Scientist: What is the target, and where does the binder sit?

Colleague: It is a DUF4505 domain-containing protein from Leptospira. An antibody Fv is modelled against a helix and neighbouring strands and loops. All the structures and binding effects we discuss are computed, not measured.

Scientist: The target sequence is: MRQRRTYFYQLDGRGRLYHDFSELKDPEFLDFFIARIRKNDTGEHSEFPYLSVCNGEWNFILPATTIFIFRKLENEKLFYSPGLAVPFQPENLITFRESLAHPAPLGEYGCISIDLVLELSKQILQKNEGLFFLHNGLEFPILKNDMSIPDLI

The starting Fv, numbered sequentially along each chain, is: VH: EVQLVQSGAEVKKPGESLKISCKGSGYTFTDYQMGWVRQMPGKGLEWMGMIDPVNSAIRYSPSFQGQVTISADKSITTAYLQWSSLKASDTAMYYCARIAFGVDPHFVDPWGQGTLVTVSS VL: DIVMTQTPLSSPVTLGQPASISCRSSQSLLFYKDSHLLSWLQQRPGQPPRLLIYKASTRASGVPDRFSGSGAGTDFTLKISRVEAEDVGVYYCMQVLQSPYTFGGGTKVEIK

The two are predicted to dock like this:
């Protein structure tokens, strides 16, 4: 029986990736690794909801919040990795814990990092009917996270 | 059984276009990146650039940026290197090489057999 | 770009004797913990390059144990404990820490 090389990672709420308590910071590695994240359907290590499959290795990931974390908004794109982004959809912003969430790959929602939400807070308007995000002269309601988006972990 | 098989040798004239290929087999193509390397006659190895076939992201070496086009078609597990207008100085051996990019394995292997491109008038 | 400096340019060696090749990088190749992203390649005459060593000291599959790599930081060494006729060729060090990947100038190993 051939053993599959297996590694374990943790992802904190700021989007920092750790293996064996050491942070992986290299932008090229992060783009490669994050582009290969998928839901853990292996039947192994069920405490890790996700994995990244690289070089035939199974790299299990335990996120503290969401598996995709947005750290930068640039040119109408939200970046969940140094070089990976989705189109910014202000109409689909929701509240999530102490921050916001936005649609991400895999049909998931991604948490907006605390550093990024502090920048975006200048565009948030509180009204009697709720929170609104001001973008390009338009107001977009920020929807509450009800029960349609499960808490992760 | 992992193999990279490149297209055959080319003899071209300056100003002609060319697209050479590198077909990977025996592995999951999208688990790895693919690089291109030039070796001019009697000279060392030069990194031209690389592509991630998952998202078609490309990283060119600065001296090759704008000189060539790197692409891939993951449906047929093939990477490409393309010139719109060849120069005599493009005469070289061109290798593709698979990039294993990870925490534990992190290397470039295997290499294709090479494609000799000869550009002469 | 990370500059790779390789010495010697030529290493004529008596059959059965050791050979040693040095590679120096313009910056540390430390990636993560103790992992240094330095590879050694062999190119036999008329053949494509072949991976010998990765992560400075790990032999690739199928590489004879007469090949060994060592070093850390910016200074790396490839040793061939007993050179055989099939070892004739050019050897390159290669950094794979950051794009663009870069190679040493090569060392020609030949039987004298």

What does A to S at heavy-chain position 100 do to the interaction?

Colleague: Nothing notable; it is predicted to hold. Either residue in this CDR-H3 position only grazes target N55, and the hydroxyl finds no partner. The start remains our baseline.

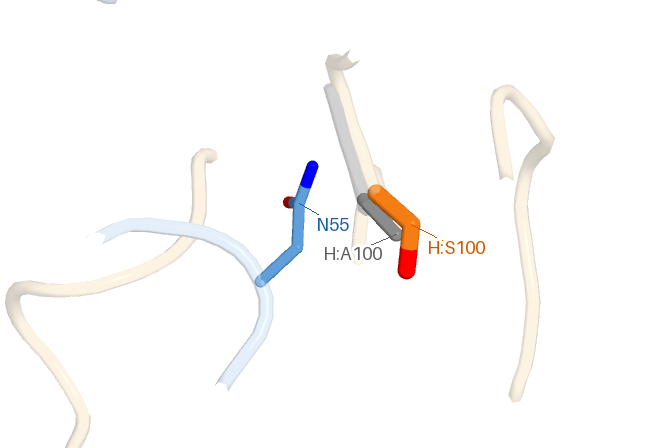
Heavy-chain A to S at position 100 beside target N55, with the old side chain gray, the new one orange and the target blue. The close-ups each come from a single predicted structure, whose polar contacts are dashed; the text counts only contacts that most of the models share.

Scientist: Is D to F at heavy-chain position 31 likely to make the binder stickier?

Colleague: No, it is predicted to be less sticky. This CDR-H1 residue keeps its backbone hydrogen bond with target N55 and gains packing against target V53 and C54. That apparently fails to repay losing the acid, so aspartate stays.

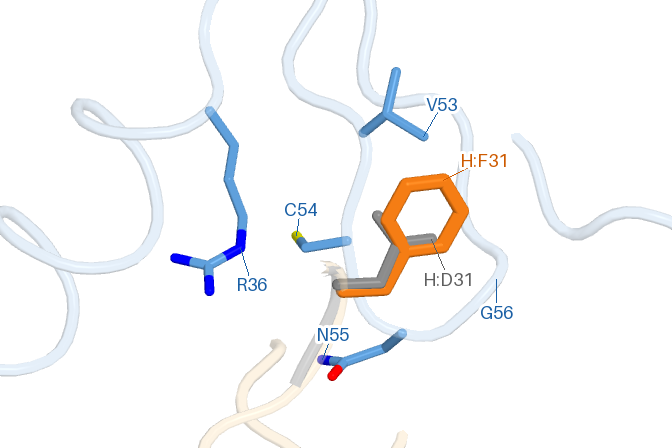
Heavy-chain D to F at position 31, with target V53, C54 and N55.

Scientist: Estimate whether S to D at light-chain position 99 improves, impairs or maintains binding.

Colleague: It is expected to impair it. The CDR-L3 serine hydrogen-bonds to target E28 through both backbone and side chain. The variant cannot be placed reliably, so repulsion between the two acids is only an inference.

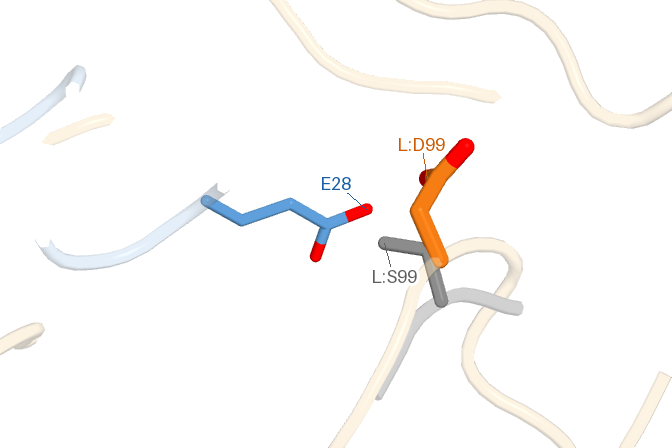
Light-chain S to D at position 99, with target E28.

Scientist: Is T to Y at heavy-chain position 30 deleterious?

Colleague: No, it is predicted to be neutral. This CDR-H1 position hydrogen-bonds to target R36 through its backbone, which tyrosine does too.

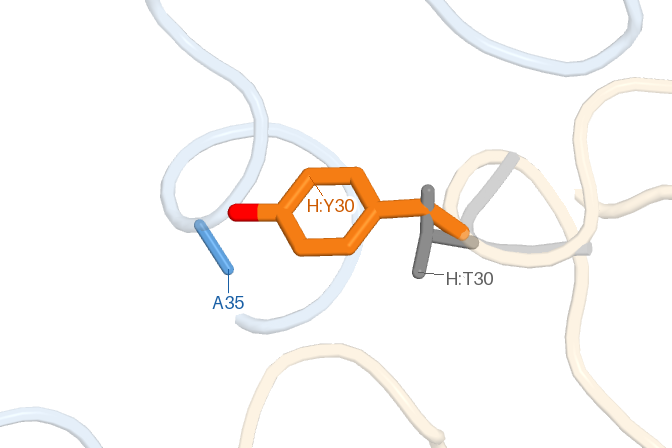
Heavy-chain T to Y at position 30, with target A35.

Scientist: With L to F at light-chain position 97, how does binding compare with the baseline?

Colleague: Computed binding is about the same. The CDR-L3 leucine only brushes target D26, and phenylalanine makes no lasting contact, so little seems at stake.

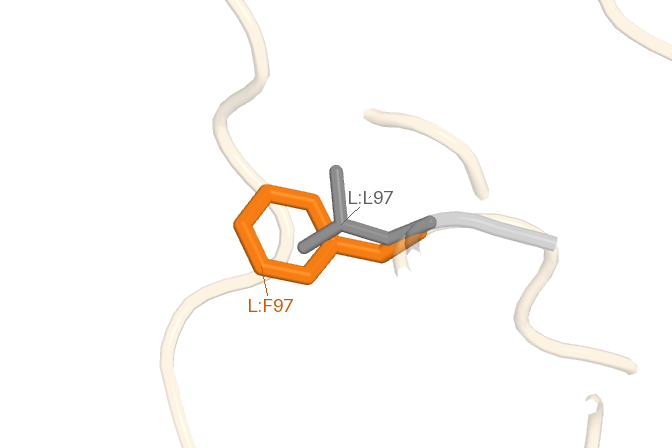
Light-chain L to F at position 97, with no target residue near enough to draw.

Scientist: What does G to R at heavy-chain position 102 do to the interaction?

Colleague: It is predicted to loosen it greatly. This CDR-H3 glycine lies just within reach of target F29 and N55. There is no dependable structure with arginine, but a long, charged side chain may simply lack room.

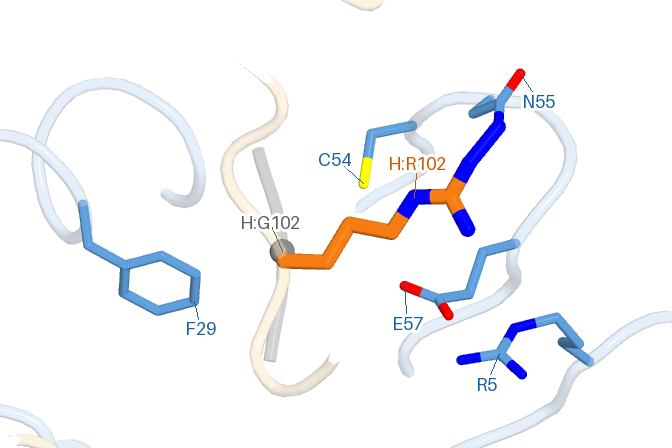
Heavy-chain G to R at position 102, with target R5, F29, N55 and E57.

Scientist: Is G to I at that position likely to make the binder stickier?

Colleague: No, less sticky is the prediction, again with an uncertain placement. Since an uncharged side chain also loses, the loop may need glycine's smallness or backbone freedom. Glycine stays.

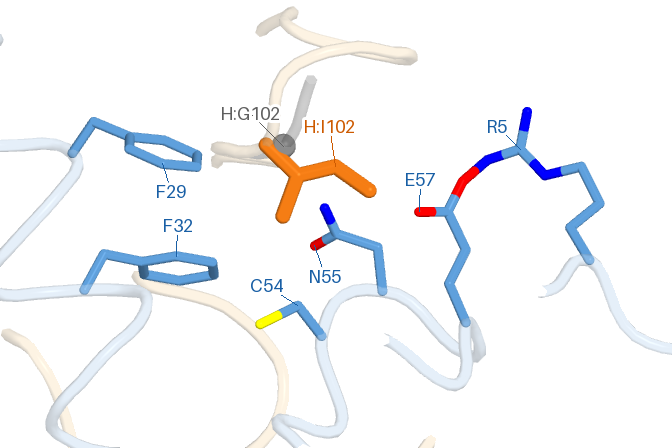
Heavy-chain G to I at position 102, with target F29, F32 and N55.

Scientist: Does Q to L at heavy-chain position 33 improve, impair or maintain binding?

Colleague: It is expected to maintain it. Both side chains rest against target F32, suggesting that this CDR-H1 contact does not need the amide. The baseline is still the start.

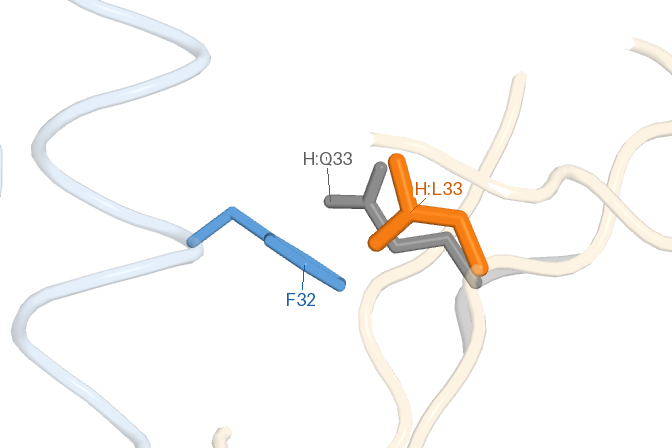
Heavy-chain Q to L at position 33, with target F32.

Scientist: Is P to T at heavy-chain position 105 deleterious?

Colleague: No, it is predicted to be highly advantageous. The CDR-H3 proline only skims target R5, N55 and E57, whereas threonine hydrogen-bonds to E57. Heavy-chain V103 also trades target F29 for Y7, and light-chain K33 gains packing against target S22. Proline cannot donate a hydrogen bond and restricts the backbone, so threonine may both supply a donor and let the loop resettle. This becomes the baseline.

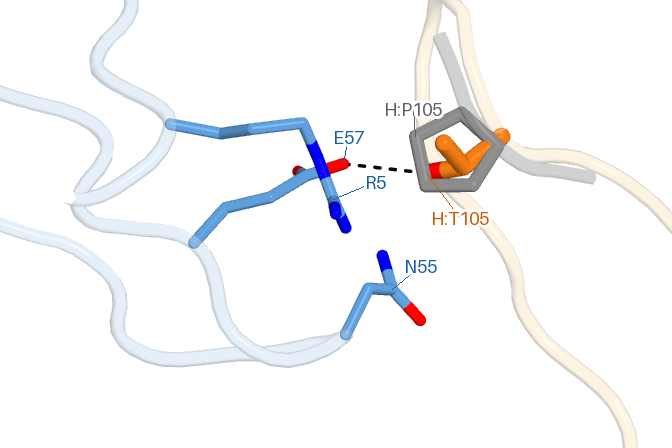
Heavy-chain P to T at position 105, with target R5, N55 and E57.

Scientist: How does N to D at heavy-chain position 55 compare with that baseline?

Colleague: It is modelled to bind more weakly. This CDR-H2 asparagine lightly touches target A35 and L84, while aspartate reaches only L84. A charge may be unwelcome beside those nonpolar residues. Changes elsewhere are mixed: heavy-chain D31 loses its packing against target V53 and C54 but takes over from heavy-chain Y32 in bonding to the target G56 backbone, and heavy-chain R59 gains a salt bridge to target D31. Asparagine stays.

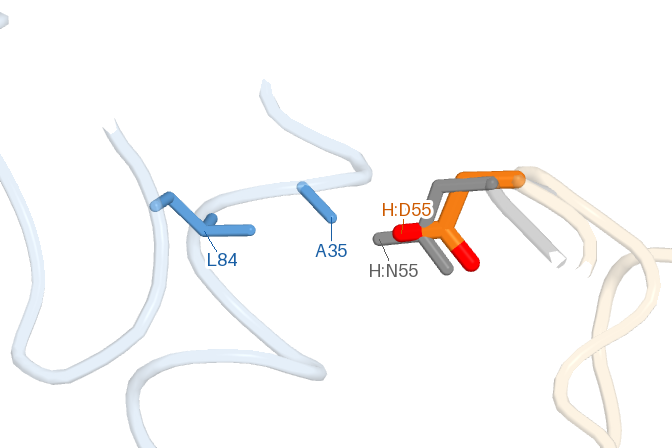
Heavy-chain N to D at position 55, with target A35 and L84.

Scientist: What does F to L at heavy-chain position 101 do to the interaction?

Colleague: It is predicted to tighten it. The CDR-H3 phenylalanine lies against E28, F29 and F32 on the target helix. Leucine keeps only the F32 packing and the backbone hydrogen bond to target N55, and heavy-chain Y32 loses its bond to the backbone of that asparagine. These losses do not explain the gain, though a smaller side chain might fit with less strain. Leucine is carried forward.

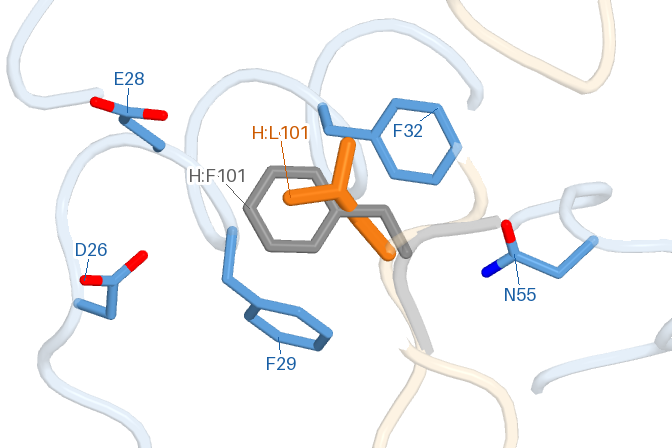
Heavy-chain F to L at position 101, with target E28, F29, F32 and N55.

Scientist: Is D to E at heavy-chain position 31 likely to make the binder stickier?

Colleague: Yes, it is predicted to be stickier. Glutamate keeps the contacts with target V53, C54 and N55, and adds a salt bridge to target R4 and a hydrogen bond to the target G56 backbone. Heavy-chain Y32 also regains its bond to target N55. The extra methylene probably gives the acid the reach it needs. This step sets a new baseline.

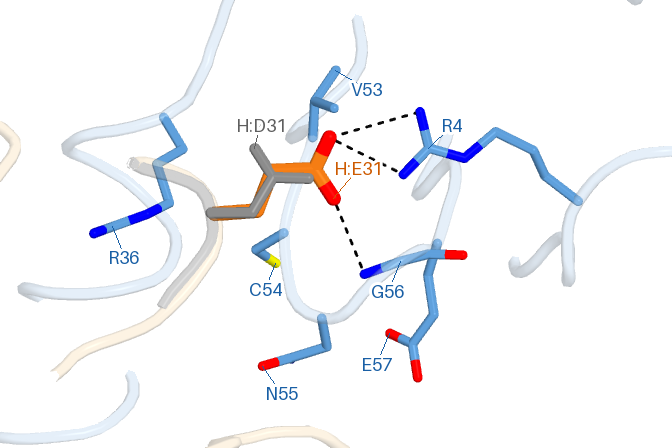
Heavy-chain D to E at position 31, with target R4, V53, C54, N55 and G56.

Scientist: Estimate whether V to Y at heavy-chain position 103 improves, impairs or maintains binding.

Colleague: It is expected to impair it. The CDR-H3 valine nestles among target Y7, Y9, H19 and L24, while tyrosine keeps only Y7 and H19. Heavy-chain Y32, A100 and L101 each lose a contact with target N55, suggesting that the large ring displaces the loop. Valine stays.

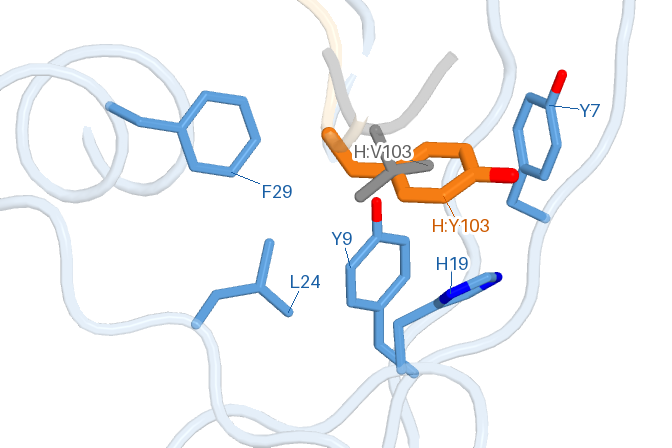
Heavy-chain V to Y at position 103, with target Y7, Y9, H19 and L24.

Scientist: Is L back to F at heavy-chain position 101 deleterious?

Colleague: Yes, it is predicted to be. The ring recovers target E28 and F29, but heavy-chain A100 no longer rests on target N55. Leucine comes out ahead in both backgrounds despite touching less of the helix, and it is kept.

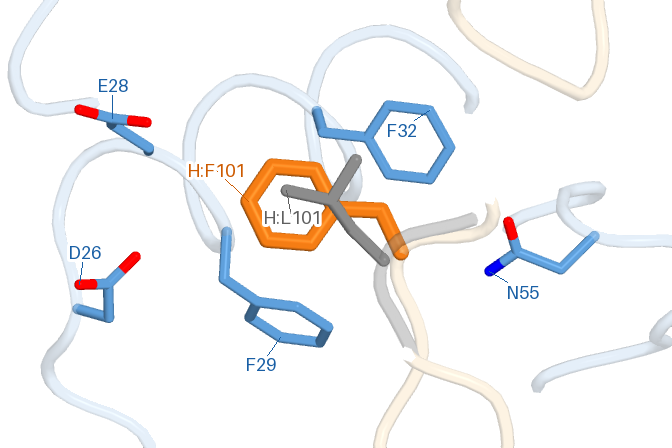
Heavy-chain L to F at position 101, with target E28, F29, F32 and N55.

Scientist: How does E to Y at heavy-chain position 31 compare with the baseline?

Colleague: Its computed binding is weaker. Tyrosine retains target V53, C54 and N55 but gives up the R4 salt bridge and G56 bond. Target N55 gains hydrogen bonds with heavy-chain T105 while losing contacts with heavy-chain Y32 and A100. Again, a ring seems a poor replacement for the acid.

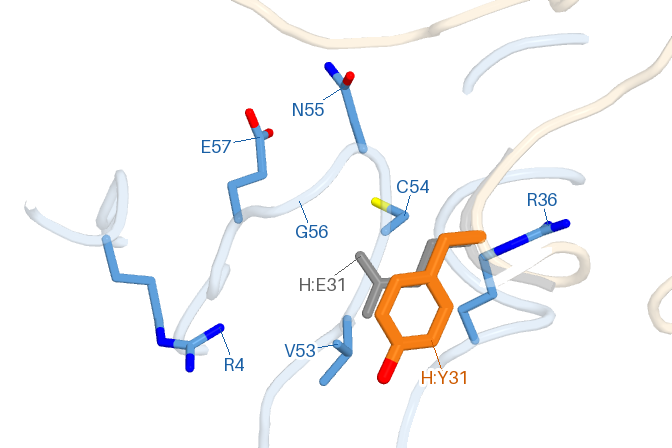
Heavy-chain E to Y at position 31, with target R4, V53, C54, N55 and G56.

Scientist: What does E to V at the same position do to the interaction?

Colleague: It is predicted to loosen it greatly. Valine likewise keeps the packing and backbone bond but loses target R4 and G56. The contacts do not explain why this drop is larger; branching close to the backbone might contribute. Glutamate stays.

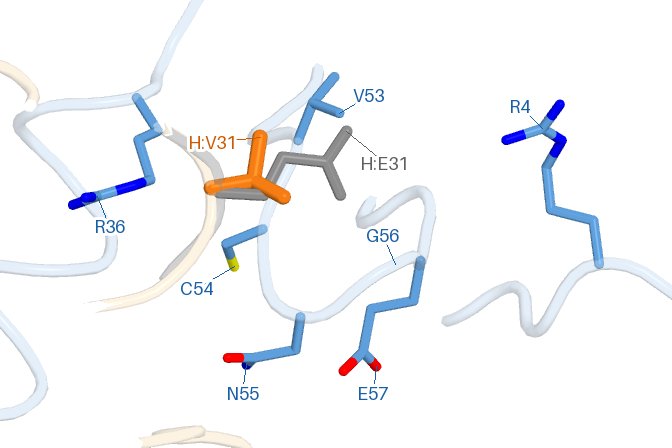
Heavy-chain E to V at position 31, with target R4, V53, C54, N55 and G56.

Scientist: Is T to D at heavy-chain position 105 likely to make the binder stickier?

Colleague: No, predicted binding is about unchanged. In this baseline, threonine hydrogen-bonds to target R5 and E57. Aspartate instead lies against R5 and forms a salt bridge with it, while the E57 bond and heavy-chain A100's packing against target N55 disappear. Gain and loss seem to cancel, so threonine stays.

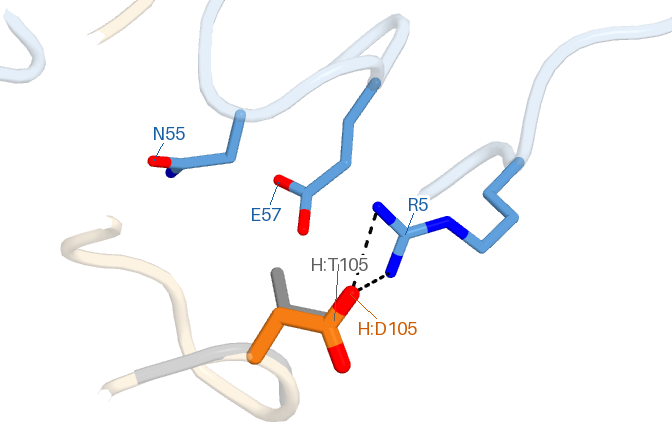
Heavy-chain T to D at position 105, with target R5, N55 and E57.

Scientist: Which design is best overall?

Colleague: The one with three heavy-chain substitutions: D to E at position 31, F to L at position 101 and P to T at position 105. It is predicted to bind far better than the start, with a confidently modelled interface. Its sequence is: VH: EVQLVQSGAEVKKPGESLKISCKGSGYTFTEYQMGWVRQMPGKGLEWMGMIDPVNSAIRYSPSFQGQVTISADKSITTAYLQWSSLKASDTAMYYCARIALGVDTHFVDPWGQGTLVTVSS VL: DIVMTQTPLSSPVTLGQPASISCRSSQSLLFYKDSHLLSWLQQRPGQPPRLLIYKASTRASGVPDRFSGSGAGTDFTLKISRVEAEDVGVYYCMQVLQSPYTFGGGTKVEIK

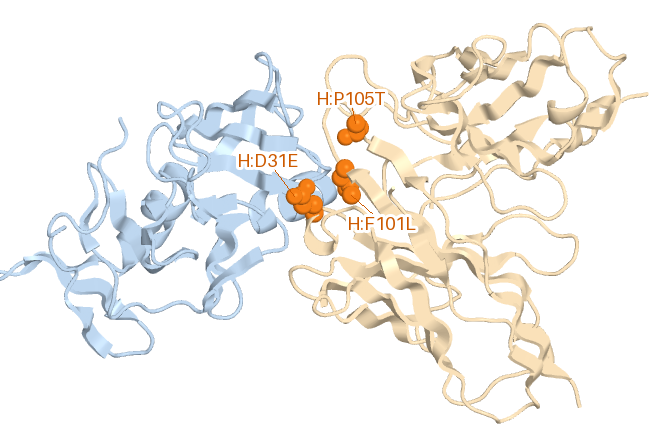
The whole final complex, with the target pale blue, the binder pale orange and the side chains that differ from the start as orange spheres.

Scientist: So what does this target want from a binder?

Colleague: On the heavy chain, the predictions favor a long acid at 31 to reach target R4, and a small polar residue, threonine or aspartate, at 105 beside target R5. They prefer aliphatic side chains to rings at 101 and 103, with leucine against target F32 and valine among target Y7, Y9, H19 and L24, and a glycine between them.

Around these, heavy-chain D52 and R59 pair with target R36 and E28, and light-chain F31, Y32 and K33 cover the target from H19 to F29, though no substitution tests them. Heavy-chain 30, 33 and 100 and light-chain 97 each tolerate the one change tried.

The predictions argue against proline at heavy-chain 105, bulk at heavy-chain 102, aromatic or nonpolar replacements for the acid at heavy-chain 31, and aspartate at heavy-chain 55 or light-chain 99, where neutral polar side chains fare better.